Researcher: The target is an HTH domain-containing protein from Eggerthellaceae.

Target sequence: MSSAQKRILGYISAETTLSDGVRCSKKELAKQAGCSVQTVDRAIFRLRKLGLVEVEECHAESGAQTANLYRAKR

Starting nanobody, numbered sequentially along its chain: QLQLVESGGGLVQAGGSLRLSCTASGSYKHIGWFRQGPGKEREFVAVIVVKADLRYYVDSVKGRFTISRDNAKNTLYLQMNSLKSEDTAVYYCAANSADPTGRTYWGKGTRVTVSS

Folding the sequences together gives this model.
């Protein structure tokens, strides 16, 4: 796993323990991981594929994407 | 029902060391250490993500604390070296259970006091 993947997984795992997950934007994840939003997108895709993270996407009625809910997967 | 029992807290001089233990009664997906200092919110310290064999630390303890576990005893450890007064807190073991609900279980905590 890359350094960014490790930081993102660790953060989501800690927040899953503290608060049953973390609701945040991709920009906020990028800040936490010290990387770009593009890197966050790739990392989340990879972590989902590996069965390590779940994402619940949230959209406003206008269709605009809002903050996602992230959890470390069982 | 996942039960977590911590031990190993105490009073220690700055620069000293302590090892905390947490024995779990069942299976979990990830397990870690959290702490709450006087007048502060509970904060993350260190976590093991079992499936990924990943150990992750908050920056303030990196290089000083080591998280580990003994699978045969189902026991989690936190080796705390070079302790500072700002490490004073109640330390909690917490785990996200392996069952489908993924509930979080917390220990009762063990107090660590670092004197100057």
């Amino acid at each position: 796993m890359s350094s960014a993947q490790k930081r993102i997984l660790g953060y989501i795992s800690a927040e899953t323990t503290l608060s049953d997950g973390v609701r945040c934007s991709k920009k906020e994840l990028a800040k936490q991981a010290g990387c770009s939003v593009q890197t966050v997108d790739r990392a989340i895709f990879r972590l989902r594929k590996l069965g390590l993270v779940e994402v619940e996407e949230c959209h406003a009625e206008s269709g605009a994407q809002t903050a996602n809910l992230y959890r470390a997967k069982r | 029902q996942l039960q977590l029992v911590e031990s190993g807290g105490g009073l220690v001089q700055a620069g000293g060391s302590l090892r905390l233990s947490c024995t779990a009664s069942g299976s979990y997906k990830h397990i870690g250490w959290f702490r709450q200092g006087p007048g502060k919110e509970r904060e993350f310290v260190a976590v093991i993500v079992v499936k990924a064999d990943l150990r992750y630390y908050v920056d303030s303890v990196k290089g000083r604390f080591t998280i580990s576990r003994d699978n045969a005893k189902n026991t989690l450890y936190l080796q705390m070296n070079s302790l500072k007064s700002e490490d004073t807190a109640v330390y909690y073991c917490a785990a996200n259970s392996a069952d489908p609900t993924g509930r979080t279980y917390w220990g009762k905590g063990t107090r660590v006091t670092v004197s100057s």

Modeller: All structures here, and all gains, losses and ties in binding, are computed rather than measured.

Researcher: Binder Asn96 only grazes target Thr16. How would binding shift with N96I?

Modeller: It would probably strengthen, so this variant becomes the running best. Ile96 rests against target Thr16 and Thr17, and its branched hydrocarbon likely suits their methyl groups better than a polar amide does. Binder Lys51 loses a hydrogen bond to the backbone of target Gly51.

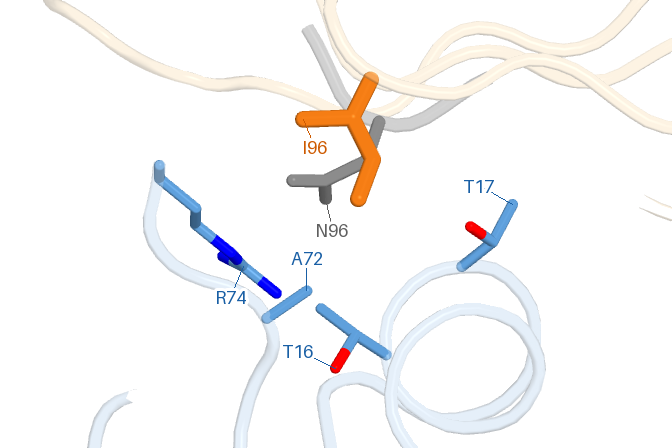
N96I beside target Thr16 and Thr17, with the old side chain gray, the new one orange and target residues blue. In every panel, a dashed line is a polar contact in that particular model; a bond that most other predictions lack is treated as absent in the text.

Researcher: Binder Val49 sits against target Leu9. Does V49L tend to improve or spoil binding?

Modeller: It is predicted to spoil it badly. No reliable bound arrangement emerges, so I can only infer that the longer leucine does not fit where valine does.

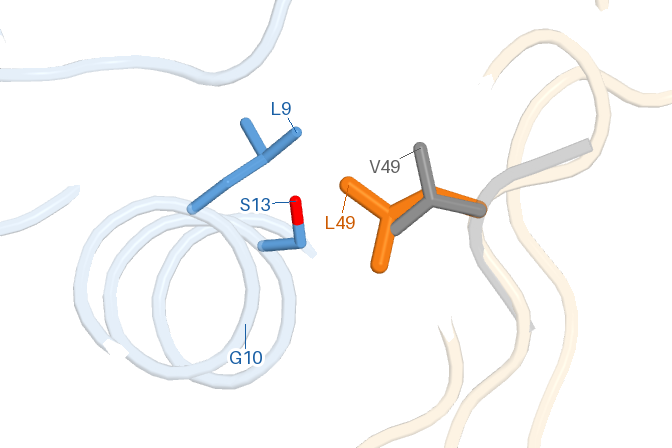
V49L near target Leu9, Gly10 and Ser13.

Researcher: Binder Ile96 contacts target Thr16 and Thr17. Does I96T compromise binding relative to the running best?

Modeller: Yes, the prediction is that it does. Thr96 merely brushes target Thr17, and binder Arg42 leaves target Leu18, although binder Lys51 regains its hydrogen bond. Threonine branches like isoleucine but probably offers too little nonpolar surface.

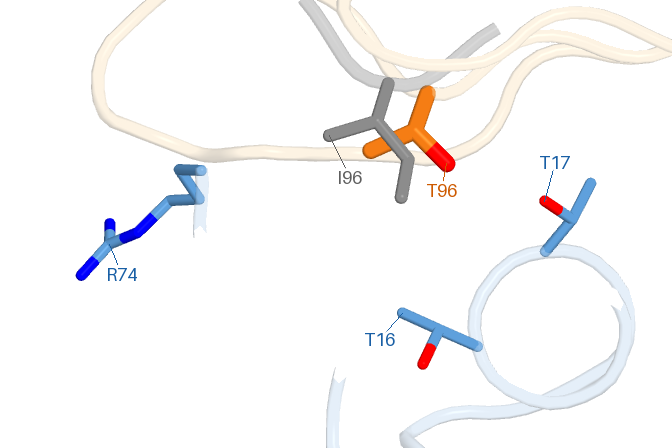
I96T near target Thr16, Thr17 and Arg74.

Researcher: Binder Leu54 lies against target Lys6 and Leu9. Does L54Y make this a weaker binder?

Modeller: Yes, weaker as modelled. Tyr54 keeps target Lys6 but loses Leu9. A flat ring may follow this part of the helix less well than leucine's forked tip.

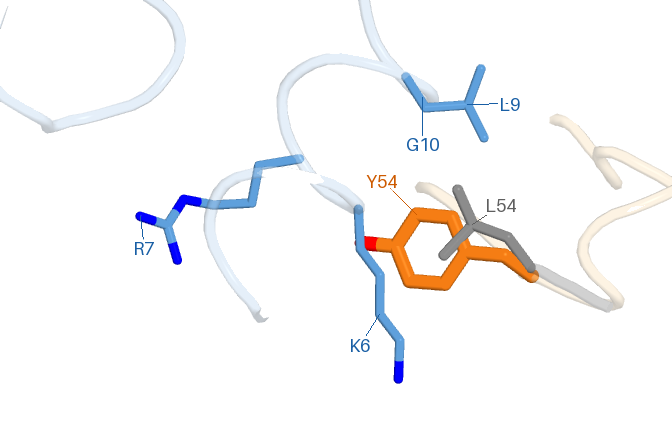
L54Y near target Lys6, Arg7, Leu9 and Gly10.

Researcher: Binder Leu54 meets target Lys6 and Leu9, while binder Ile96 meets target Thr16 and Thr17. How would binding shift with L54F and I96L together?

Modeller: It would likely weaken. Phe54 keeps both partners and adds target Gly10, but Leu96 only skims target Thr16 and Arg74, and binder Tyr56 loses target Tyr11. New hydrogen bonds from binder Lys51 and Thr104 to the target backbone apparently do not compensate. Looser packing at 96 is plausible, though neither swap can be blamed alone.

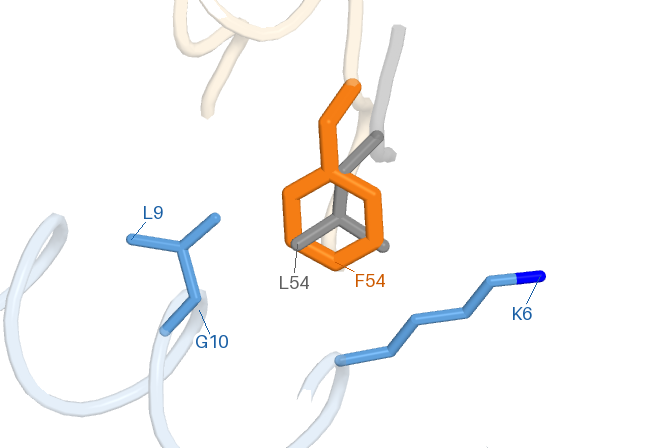
L54F near target Lys6, Leu9 and Gly10.

Researcher: Binder Tyr56 covers target Gly10 and Tyr11, next to binder Leu54 on target Lys6 and Leu9. Does L54D with Y56R improve or spoil binding?

Modeller: The pair is expected to spoil it severely, and the binder finds no convincing placement. Two charged groups replacing packing side chains probably cost too much to bury, but their separate effects are unknown.

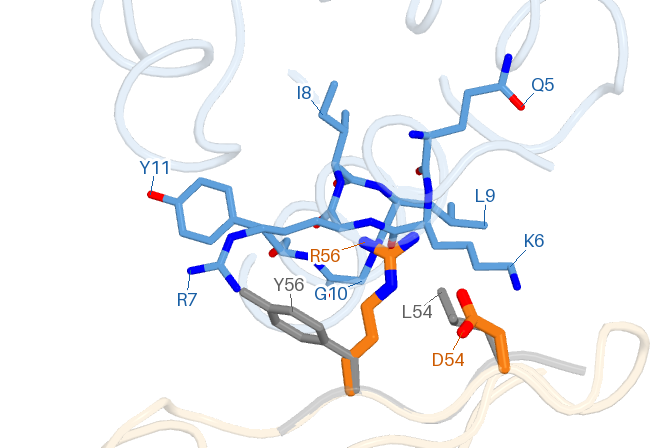
L54D and Y56R laid onto the earlier design's pose, beside target residues Gln5 through Tyr11.

Researcher: Binder Val47 lightly touches target Gly10, as binder Ala94 does target Thr17. Does V47N with A94K compromise binding?

Modeller: Yes, heavily in the prediction, which gives no trustworthy complex. Lysine may crowd a space suited to alanine, or asparagine may disturb the nanobody's own hydrophobic packing. This variant cannot distinguish the two.

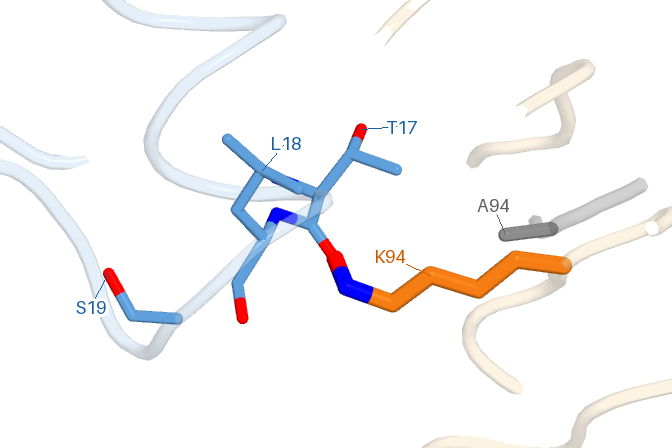
A94K near target Thr17, Leu18 and Ser19.

Researcher: Binder Lys51 leans on target Leu52. Does K51F make the binder weaker?

Modeller: Not weaker, just about equivalent by computation, so the running best keeps lysine. Phe51 also leans on target Leu52, suggesting that a ring and lysine's carbon chain serve similarly. Binder His30 moves from target Ala72 to Ser13, and binder Phe44 and Val47 pick up target Tyr11 and Ala14 respectively, without net benefit.

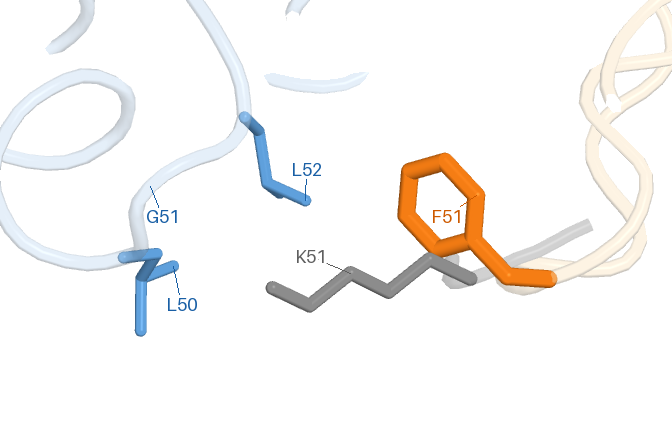
K51F near target Leu50, Gly51 and Leu52.

Researcher: Binder Thr104 rests on target Thr17. How would binding respond to T104Y?

Modeller: It would likely weaken. Tyr104 lies against target Thr16 instead and hydrogen bonds to target Asp20. That bond, which must compete with water, may not repay the lost fit against Thr17.

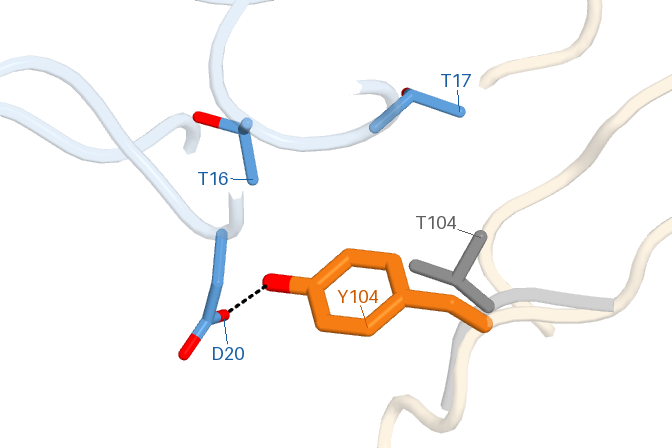
T104Y near target Thr16, Thr17 and Asp20.

Researcher: Binder His30 contacts target Ala72 in the running best. Does H30W help or harm binding?

Modeller: It is predicted to harm it greatly. The binder's position becomes too uncertain to read contacts, but tryptophan's double ring is plausibly too bulky here.

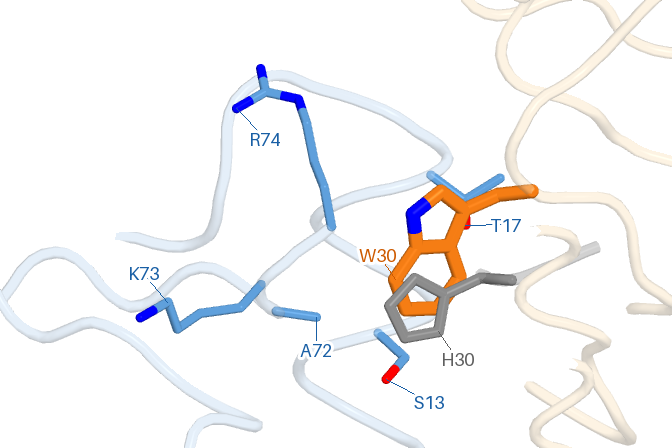
H30W near target Ser13, Thr17, Ala72 and Arg74.

Researcher: Binder Lys51 touches target Leu52, and binder Tyr56 touches target Gly10 and Tyr11. Does K51I with Y56F compromise binding?

Modeller: Yes, computed binding falls. Ile51 hardly reaches target Leu52, and Phe56 settles over target Lys6, Leu9 and Gly10. Binder Leu54 loses target Lys6 and Leu9, while binder His30 loses target Ala72. That rearrangement may explain the fall, though it does not show which swap is responsible.

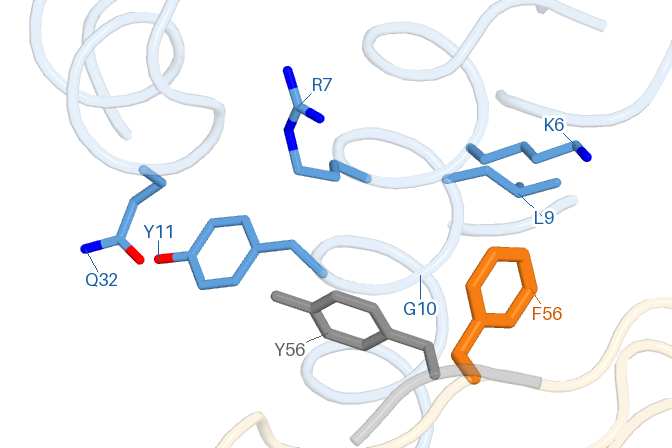
Y56F near target Lys6, Leu9, Gly10 and Tyr11.

Researcher: Binder His30 sits on target Ala72, and binder Thr104 on target Thr17. Do H30M and T104S together weaken the binder?

Modeller: No, it is predicted to be roughly equivalent, and neither swap is kept. Met30 spans target Ser13 and Ala72. Ser104 only grazes target Thr17, which binder Trp106 now contacts. Both swaps may be harmless, or a gain may offset a loss.

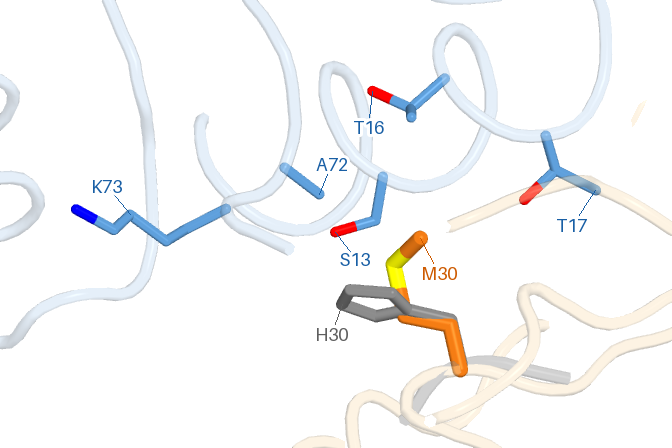
H30M near target Ser13, Thr17 and Ala72.

Researcher: Binder Ala52 scarcely reaches target Met1 and Leu9. How would binding shift with A52V?

Modeller: It would probably strengthen a great deal, and this becomes the running best. Binder Val52 nestles against target Met1 and Leu52. Its two extra methyl groups likely fill a hydrophobic gap that alanine leaves open.

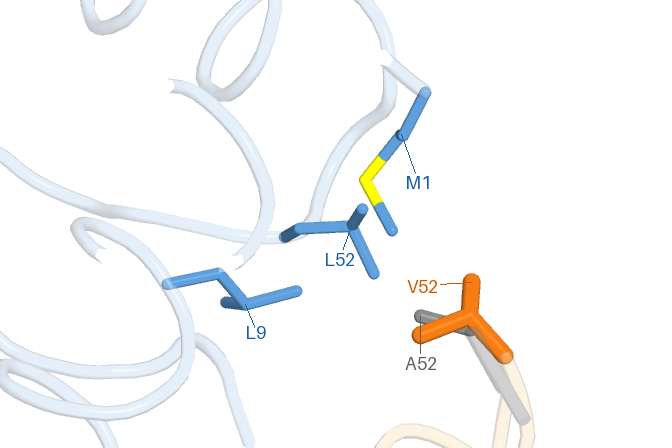
A52V near target Met1, Leu9 and Leu52.

Researcher: Binder Lys51 still meets target Leu52, and binder Tyr56 now covers target Arg7, Gly10 and Tyr11. Does K51A with Y56F improve or spoil binding?

Modeller: It is expected to improve it, and both swaps join the running best. Phe56 keeps tyrosine's partners, while Ala51 contacts target Arg74. Binder His30 gains packing against Arg74 and a hydrogen bond to its backbone, and binder Lys29 shifts its hydrogen bond from that backbone to target Lys73's. Since Y56F also appears in the losing variant with K51I, its surroundings seem to matter. A small residue 51 may let the binder settle against the target's C-terminus, but neither swap is isolated.

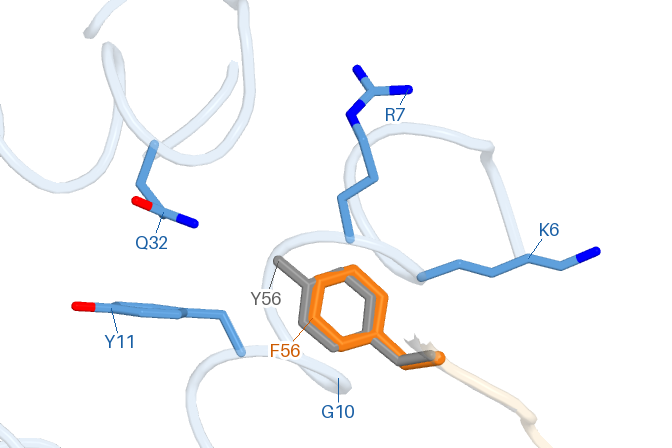
Y56F near target Arg7, Gly10 and Tyr11.

Researcher: Binder Ala95 makes only glancing contact with target Thr17. Does A95G compromise binding relative to the running best?

Modeller: Yes, as modelled it does. Gly95 keeps that faint contact, but binder His30 loses its hold on target Arg74, and binder Lys29 returns from target Lys73 to Arg74. Glycine may loosen the framework that positions these residues.

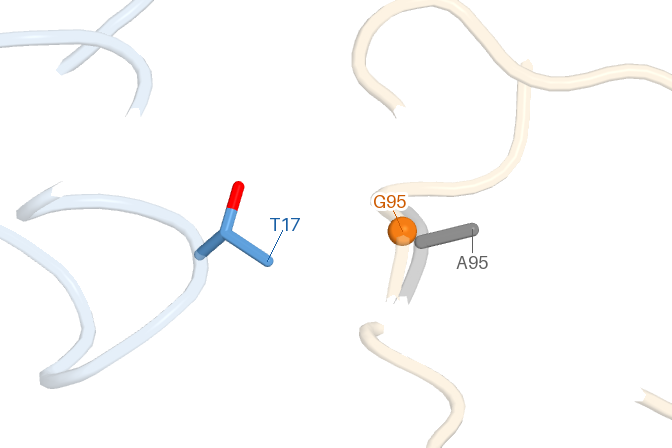
A95G near target Thr17.

Researcher: Binder Phe56 lies across target Arg7, Gly10 and Tyr11. Does F56L make a weaker binder?

Modeller: Yes, far weaker by prediction, with no dependable binding pose. Glycine leaves a flat stretch on the target helix, which an aromatic ring probably covers better than leucine can.

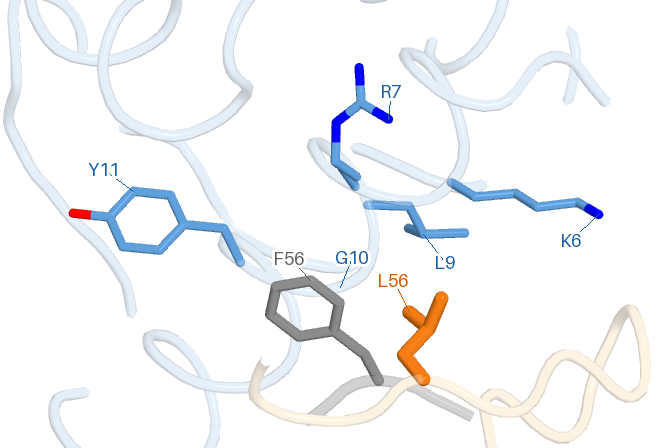
F56L near target Arg7, Gly10 and Tyr11.

Researcher: Binder Val49 still abuts target Leu9. What would V49F do to binding?

Modeller: It would likely weaken it sharply. As with leucine here, no credible complex forms. Both replacements are hydrophobic and larger than valine, which points to limited room.

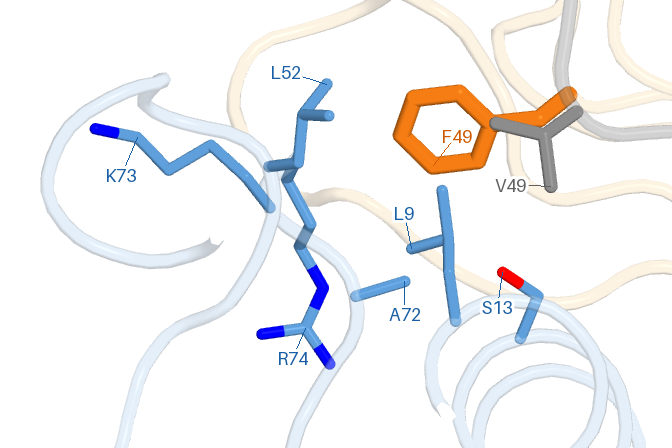
V49F near target Leu9, Ser13 and Leu52.

Researcher: Binder Thr104 remains against target Thr17. Does T104G tend to improve or spoil binding?

Modeller: It spoils computed binding by a wide margin. Gly104 makes no lasting target contact, binder His30 loses a hydrogen bond to target Ser13, and binder Val49 parts from target Leu9. Serine is tolerated alongside H30M, so having no side chain, or a freer backbone, may be what unsettles the interface.

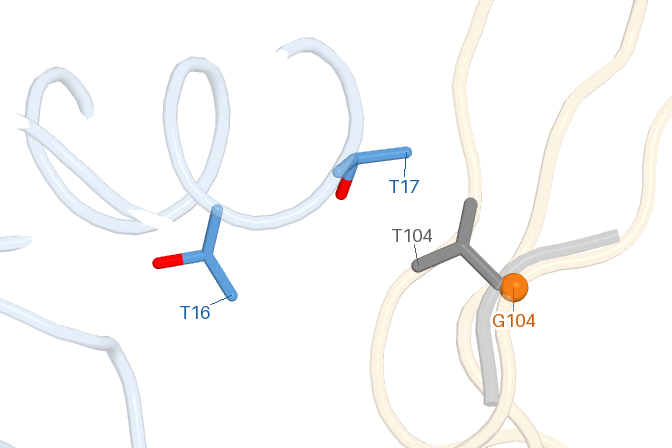
T104G near target Thr16 and Thr17.

Researcher: Binder Val52 fits against target Met1 and Leu52. Does V52Y compromise binding?

Modeller: Yes, the predicted loss is large. Tyr52 keeps both partners, so its own contacts do not explain this. Binder His30 lets go of target Arg74, which instead hydrogen bonds with binder Lys29 and the backbone of binder Gly102, and the bond to target Lys73 disappears. The bulky ring may push the neighbouring loops out of place.

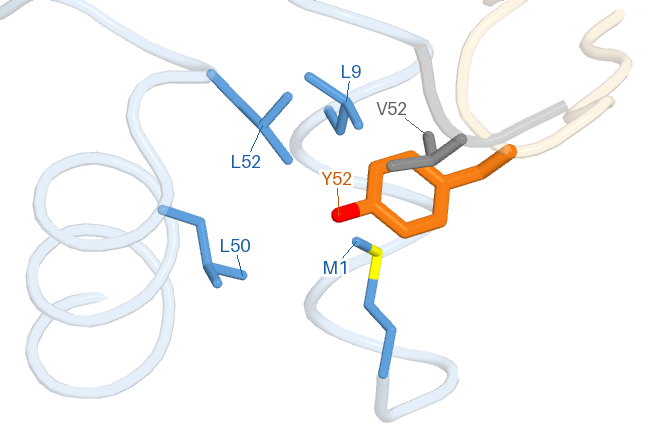
V52Y near target Met1, Leu9, Leu50 and Leu52.

Researcher: Which design ranks best overall?

Modeller: The one carrying N96I, A52V, K51A and Y56F. Its predicted binding is far better than the start's, and its interface is modelled with confidence.

Its sequence: QLQLVESGGGLVQAGGSLRLSCTASGSYKHIGWFRQGPGKEREFVAVIVVAVDLRFYVDSVKGRFTISRDNAKNTLYLQMNSLKSEDTAVYYCAAISADPTGRTYWGKGTRVTVSS

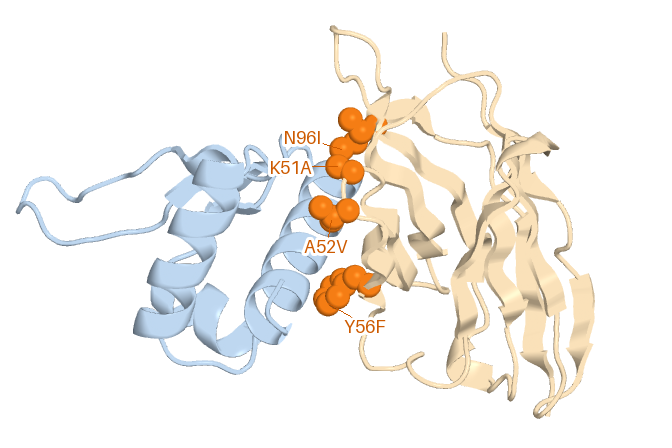
The whole final complex, with the target pale blue, the binder pale orange and side chains that differ from the start as orange spheres.

Researcher: What does this target want from a binder?

Modeller: The predictions favor closely sized, mostly nonpolar side chains along the target helix from Lys6 to Leu18. Near its beginning, binder Val49 and Leu54 meet target Leu9, and binder Val52 meets the nearby target Met1 and Leu52. Binder position 56 prefers an aromatic ring over target Gly10 and Tyr11. Farther along, they favor isoleucine at binder 96 against target Thr16 and Thr17, with a small side chain such as threonine at binder 104. Binder Phe44 and Val47 cover target Ala14, and binder Phe34, Arg42 and Trp106 surround target Leu18, though no variant isolates their contributions.

At the target's C-terminus, binder Lys29 and His30 supply hydrogen bonds to the backbone. Binder position 51 appears more tolerant, with alanine favored in combination with Phe56.

The predictions argue against enlarging binder Val49, against tyrosine at binder 52, 54 or 104, and against tryptophan at 30, leucine at 56 or glycine at 95 or 104. They also disfavor the paired charged or polar swaps at binder 54 and 56 and at 47 and 94. They favor modest added bulk where a side chain falls just short of the target, and seldom where it already fits.